The target is a Cro/CI family transcriptional regulator.

Target sequence: MQRIPLKDFVTKVGQLKAATALRMSQGGISKALKAGREVYVTEFDDGSFEAEEVKPFPAQPQRLAG

Starting minibinder sequence: SMKRRILFEALYEFFKHSDETGRVDENELQKMLSTLRLMLKLGVSLDEMIEVTREVYAALGITDEDEINAAIQLVKEAVEEVKAQ

In silico complex, binder last:
């Protein structure tokens, strides 16, 4: 069982497989990556995938790059 | 041409629904794959399918190149999938 960043998952399996496996549109995946969201994908032994997002605790506003 | 119009409508319906919902609808996906299979049988090139994908994104008002390139890559992969069938 291996946990990898969303960007690496998309590179590895492609846009179509990533979209269908995660049940997200390719546009949604692209937006999440552009926003810098920390999403990780785990492949389970049965070949299924699960994504999880890491967020700060407590929640904090995003800082704009200067 | 009528082939190009049919292709445009199929891709437009798929990407519009995906953009509006944030998800891939299985029915729309299968309809798109069936249309791509038909277009290949009728001699439509991958390059033409890429051009139509860009036109679809323009019609949707989505101009971000990263999103457009992701959609083009998805179409390329879908074409390869239907060729393997």
């Amino acid at each position: 069982m291996q946990r990898i960043p969303l960007k690496d998952f998309v590179t590895k399996v492609g846009q179509l497989k990533a979209a269908t496996a995660l049940r997200m549109s390719q546009g949604g995946i692209s937006k999440a990556l552009k926003a810098g969201r920390e999403v990780y994908v785990t492949e389970f032994d049965d070949g299924s995938f699960e994504a999880e997002e890491v967020k700060p605790f407590p929640a904090q506003p995003q800082r704009l790059a200067g | 041409s009528m082939k190009r119009r049919i292709l445009f409508e199929a891709l437009y319906e798929f990407f519009k629904h995906s953009d509006e919902t944030g998800r891939v609808d299985e029915n729309e996906l299968q309809k798109m794959l069936s249309t791509l299979r038909l277009m290949l049988k009728l001699g439509v090139s991958l390059d033409e399918m890429i051009e139509v994908t860009r036109e679809v994104y323009a019609a949707l008002g989505i101009t971000d190149e990263d999103e457009i390139n992701a959609a083009i890559q998805l179409v390329k992969e879908a074409v390869e999938e239907v060729k393997a069938q």

All structures and outcomes here are computed predictions, untested by experiment.

Round 1 changes the starting binder by F to K at position 15, L to A at 29 and A to Y at 71. These replacements greatly reduce predicted affinity. Originally, binder F15 rests against target Q26, while L29 and A71 only graze the target. The variant cannot be placed reliably, so lost hydrophobic packing is only a possible cause. The start remains the working design.

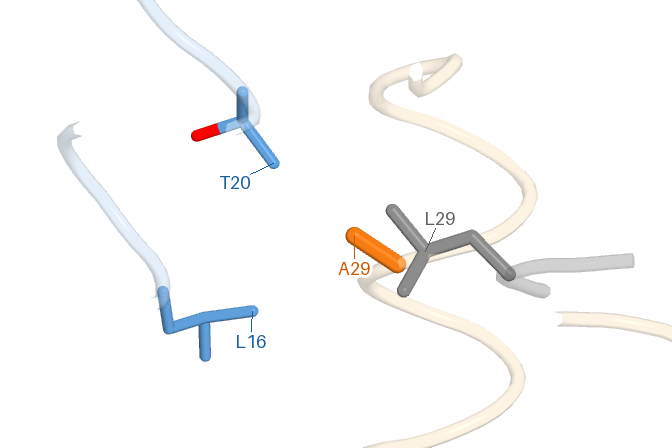
L to A at position 29, with the old side chain gray, the new one orange and target L16 and T20 blue. Here and below, any dashes link polar atoms that lie close in one sampled model; the text goes by what most predictions agree on, which may be fewer bonds.

Round 2 tries R to G at position 23, V to P at 24 and D to N at 66. Binding is expected to decrease, and the set is dropped. No dependable complex emerges, but glycine and proline may distort the binder's loop, and asparagine lacks the charge for D66's salt bridge to target K34.

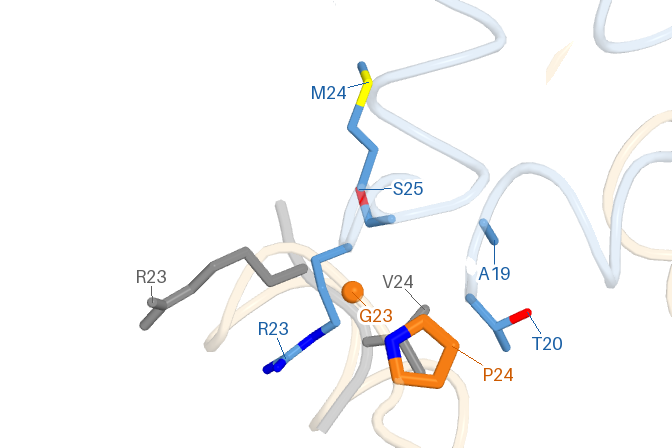
R to G at position 23 and V to P at 24, near target R23, M24 and S25.

Carrying E to L at position 67 and L to S at 74, the round 3 binder is predicted to attach less firmly. In the working design, which stands, E67 lies against target K31, and L74 against target L16 and Q26. The new arrangement is uncertain, though a small, polar serine probably covers less surface than leucine.

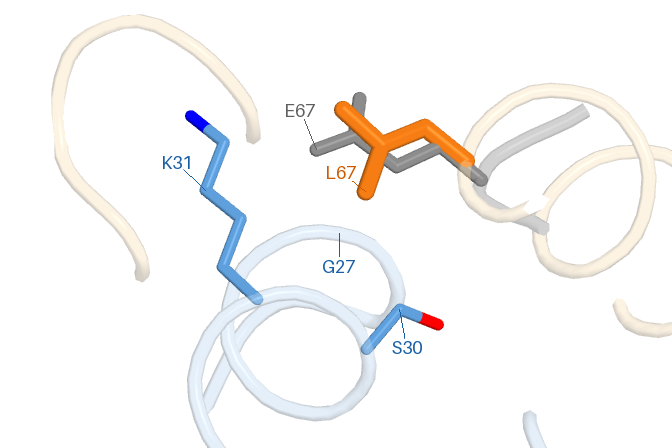
E to L at position 67, near target G27, S30 and K31.

Round 4 pairs E to I at position 26 with E to Y at 81. The replacements reduce predicted affinity and are discarded. Binder E26 has no stable partner, E81 only brushes target L16, and the variant's placement is unclear, so contacts do not explain the loss.

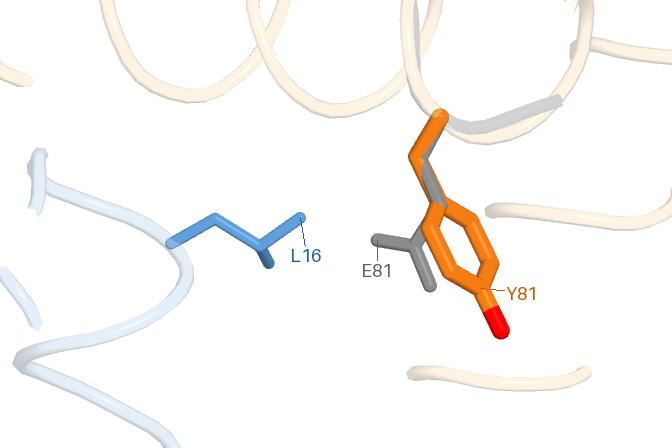
E to Y at position 81, near target L16.

With A to Q at position 70 and E to W at 81 in round 5, binding is expected to fall below the working design's. Binder A70 sits close to target Q15 and Q26, where glutamine might not fit, although there is no trustworthy complex to confirm this. Neither replacement is kept.

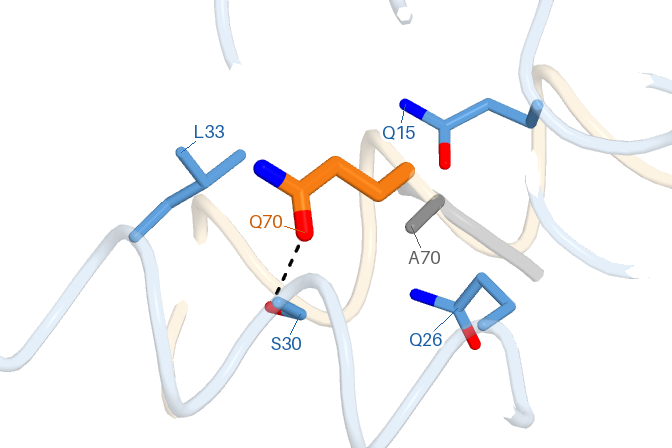
A to Q at position 70, near target Q15 and Q26.

Given E to G at position 67 and E to R at 77, the round 6 binder is predicted to attach far less firmly and is set aside. Binder E77 hydrogen-bonds to the backbone of target Q15 and L16 at the start of a helix, where exposed NH groups favor an acceptor. Arginine cannot fill that role, and glycine may loosen the binder's fourth helix. Both are inferences, since the variant has no clear placement.

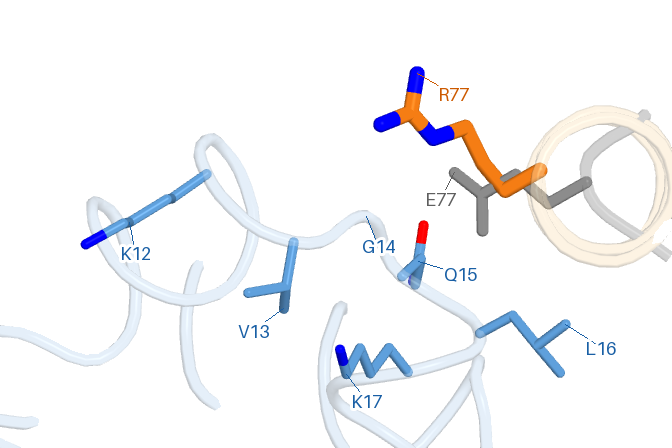
E to R at position 77, near target G14, Q15 and L16.

Round 7 introduces R to K at position 23 and V to L at 24. These replacements enhance predicted affinity. Binder position 23 stays peripheral, but where valine only skims the target, leucine packs against target A19, T20 and R23. Its longer hydrophobic reach is the likelier explanation, though the pair is not separated. Both enter the working design.

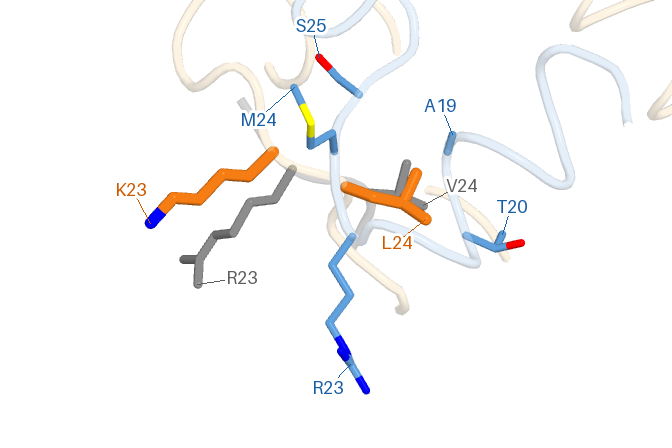
R to K at position 23 and V to L at 24, near target A19, T20 and R23.

With G to D at position 22 in round 8, binding is expected to increase greatly. The backbone-to-backbone hydrogen bond with target S25 persists. Binder S18 gains hydrogen bonds to the backbone of target Q26 and G27, and the backbone of binder D19 bonds to target K31. Some fourth-helix contacts lapse, including D66's salt bridge to target K34. Aspartate, less flexible than glycine, may settle the loop and shift how the binder sits. It is carried forward.

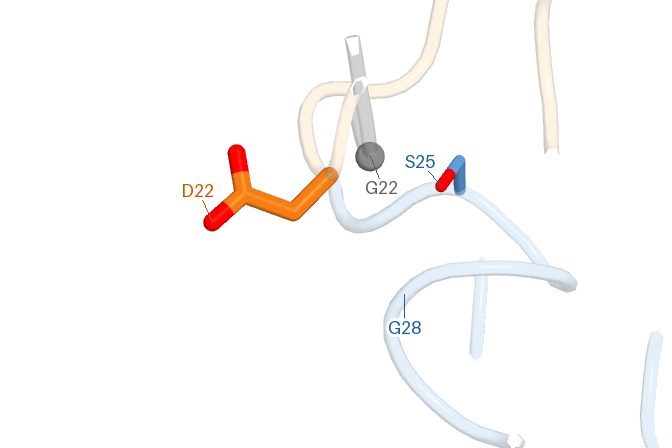
G to D at position 22, near target S25 and G28.

Carrying D to L at position 22, K to E at 23 and E to R at 77, the round 9 binder is predicted to hold far less firmly. No reliable complex results. The set removes the helpful aspartate and again puts arginine where the target backbone favors an acceptor, and either could be costly. It is rejected.

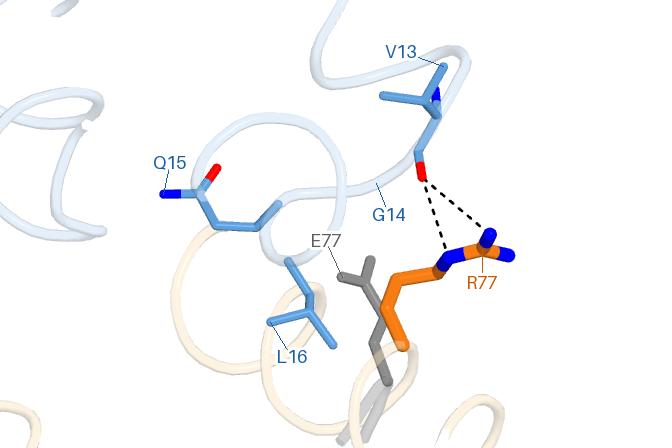
E to R at position 77, near target V13 through L16.

Round 10 makes L to E at position 74. This replacement reduces predicted affinity, so leucine stays. Glutamate still lies against target Q15 and Q26 and even adds L16. The likely cost is stripping water from a charged group that has no opposite charge to pair with: contact alone does not ensure suitable chemistry.

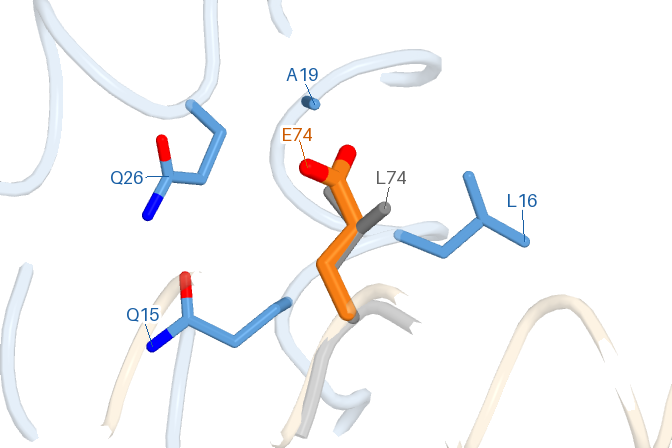
L to E at position 74, near target Q15, L16 and Q26.

Round 11 combines K to G at position 23, E to R at 67 and E to D at 81. Binding is expected to stay about level with the working design, which is retained. From marginal positions, binder R67 now hydrogen-bonds to target S30 and leans on K31, while binder D81 meets target L16. These added contacts bring no evident net benefit.

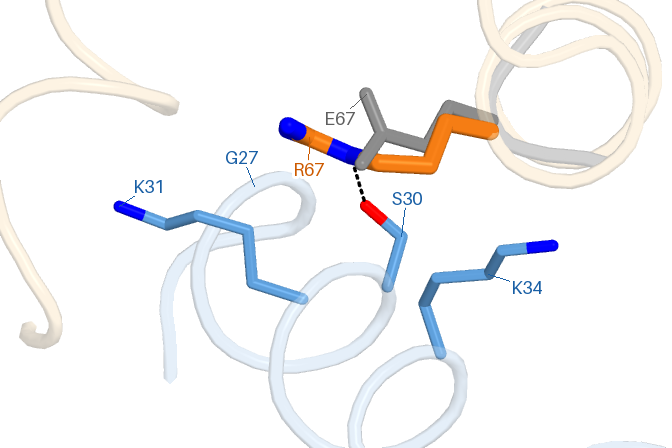
E to R at position 67, near target S30, K31 and K34.

With L to T at position 24 and E to W at 81, the round 12 binder is predicted to attach less firmly and is dropped. Threonine hydrogen-bonds to the backbone of target A19 and M24 but gives up leucine's packing against target T20 and M24, while tryptophan finds no lasting partner. Polar bonds may not repay the lost hydrophobic cover, though W81 could share the blame.

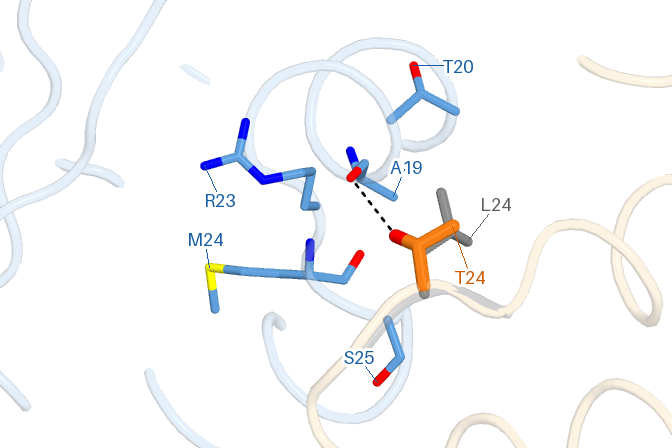
L to T at position 24, near target A19, T20 and M24.

Round 13 tries K to W at position 23, L to K at 29 and E to Q at 67. The replacements lower predicted affinity and are not kept. Binder W23 settles against target R23, binder K29 keeps contact with target L16 while bonding to T20, and binder Q67 stays marginal. The contacts offer no clear cause, though charge beside hydrophobic target L16 may be unfavorable.

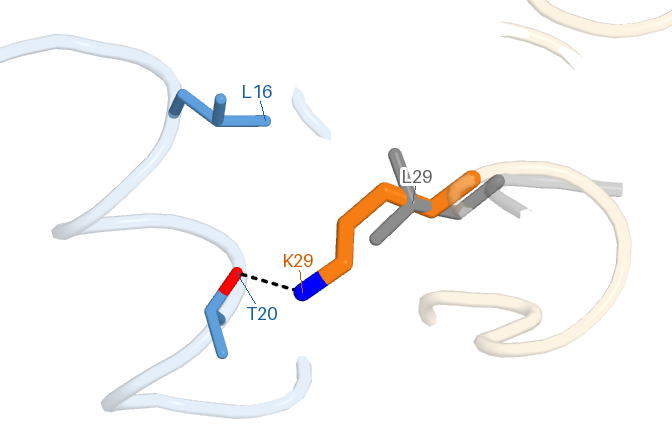
L to K at position 29, near target L16 and T20.

Round 14 brings D to W at position 19, E to N at 67 and E to Q at 77. Binding is expected to remain about level, leaving the working design unchanged. Tryptophan trades a salt bridge to target K31 for packing against target G27, S30 and K31. Binder Q77 preserves the bonds to the backbone of target Q15 and L16, suggesting that accepting hydrogen bonds matters more here than charge.

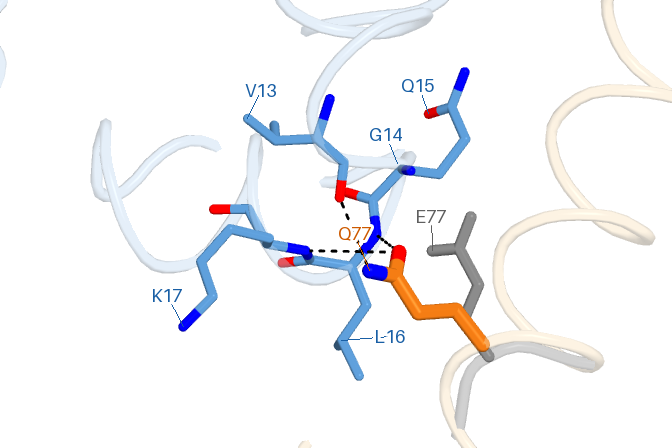
E to Q at position 77, near target V13 through K17.

Carrying D to E at position 47, the round 15 binder is predicted to attach about as firmly as before. Neither acid engages the target from this third-helix site, which fits the result. The working design keeps D47.

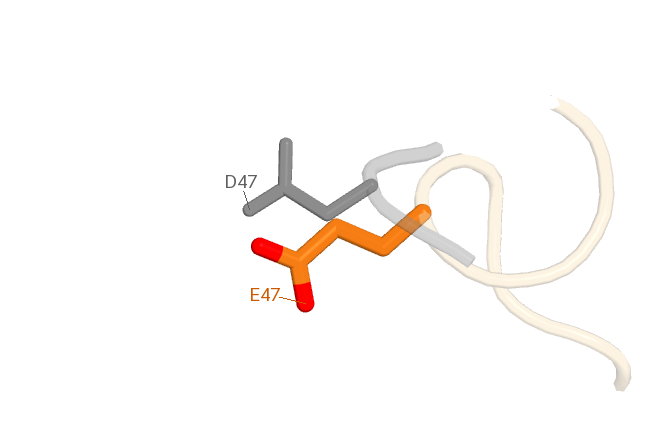
D to E at position 47, with no target residue close enough to draw.

Round 16 makes S to G at position 18, D to E at 19 and Y to Q at 57. The replacements enhance predicted affinity and join the working design. Serine's hydrogen bonds to target Q26 and G27 disappear, as does tyrosine's to Q26, while binder E19 keeps the salt bridge to target K31. Binder D22 now also pairs with that lysine and rests on target G28, and the backbone of binder E67 bonds to target Q26. Smaller residues at 18 and 57 may allow a closer fit, but no replacement can be credited alone.

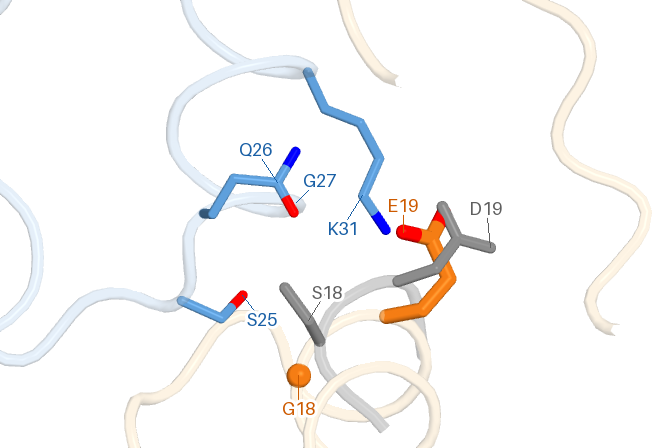
S to G at position 18 and D to E at 19, near target S25, Q26, G27 and K31.

With E to L at position 67 and E to V at 77 in round 17, binding is expected to decrease sharply. Valine touches target L16 but cannot hydrogen-bond to the target backbone as glutamate does. Leucine lies against target S30 and K31, but position 67's backbone bond to target Q26 is gone, as is binder A70's packing. The lost hydrogen bonds plausibly drive the decline, and the pair is discarded.

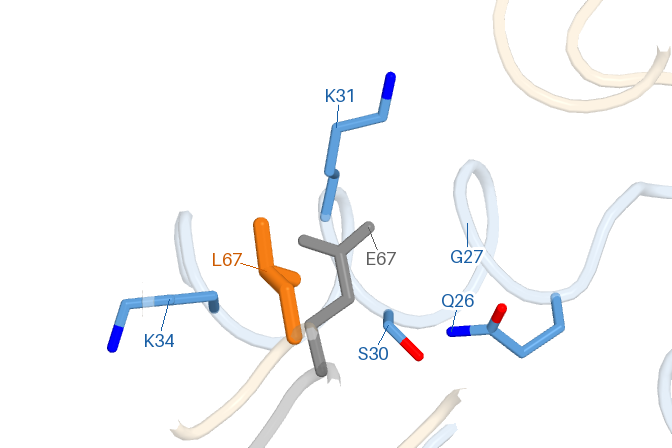
E to L at position 67, near target Q26, S30 and K31.

Given E to K at position 65, the round 18 binder is predicted to hold with roughly equal firmness. Neither residue makes a persistent target contact, which probably explains why reversing the charge matters so little. E65 stays.

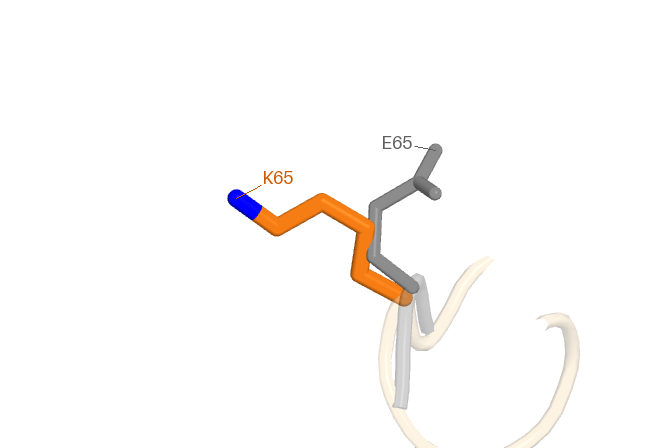
E to K at position 65, with no target residue close enough to draw.

The best design combines the replacements of rounds 7, 8 and 16. Its interface is modelled with confidence, and its predicted binding is far stronger than the start's.

Final sequence: SMKRRILFEALYEFFKHGEETDKLDENELQKMLSTLRLMLKLGVSLDEMIEVTREVQAALGITDEDEINAAIQLVKEAVEEVKAQ

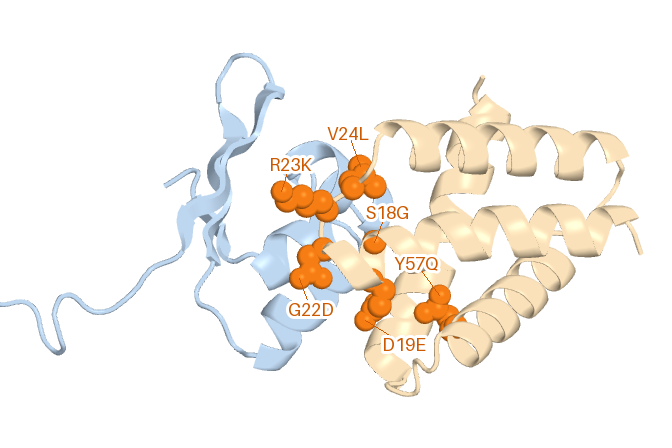
The final complex, with the target pale blue, the binder pale orange and side chains that differ from the start as orange spheres.

Against this target, the predictions favor a binder whose first helix and following loop fit closely around target S25, with acidic residues at binder positions 19 and 22 facing target K31. Glycine at 18 and glutamine at 57 suit this arrangement as part of a set, and leucine at 24 covers target A19, T20 and R23. Farther along, binder D64 pairs with target K34, and binder E67 meets target Q26 and S30.

On the binder's fourth helix, A70, Q73 and hydrophobic L74 pack around target Q15, and position 77 appears to need an acceptor, glutamate or perhaps glutamine, for the backbone of target Q15 and L16. The predictions argue against glycine at binder position 22 and glutamate at 74. From combined replacements only, they also discourage arginine or valine at 77, proline or threonine at 24, leucine at 67 and aromatic residues at 81. The changes tried away from the interface, at 47 and 65, offer no predicted gain.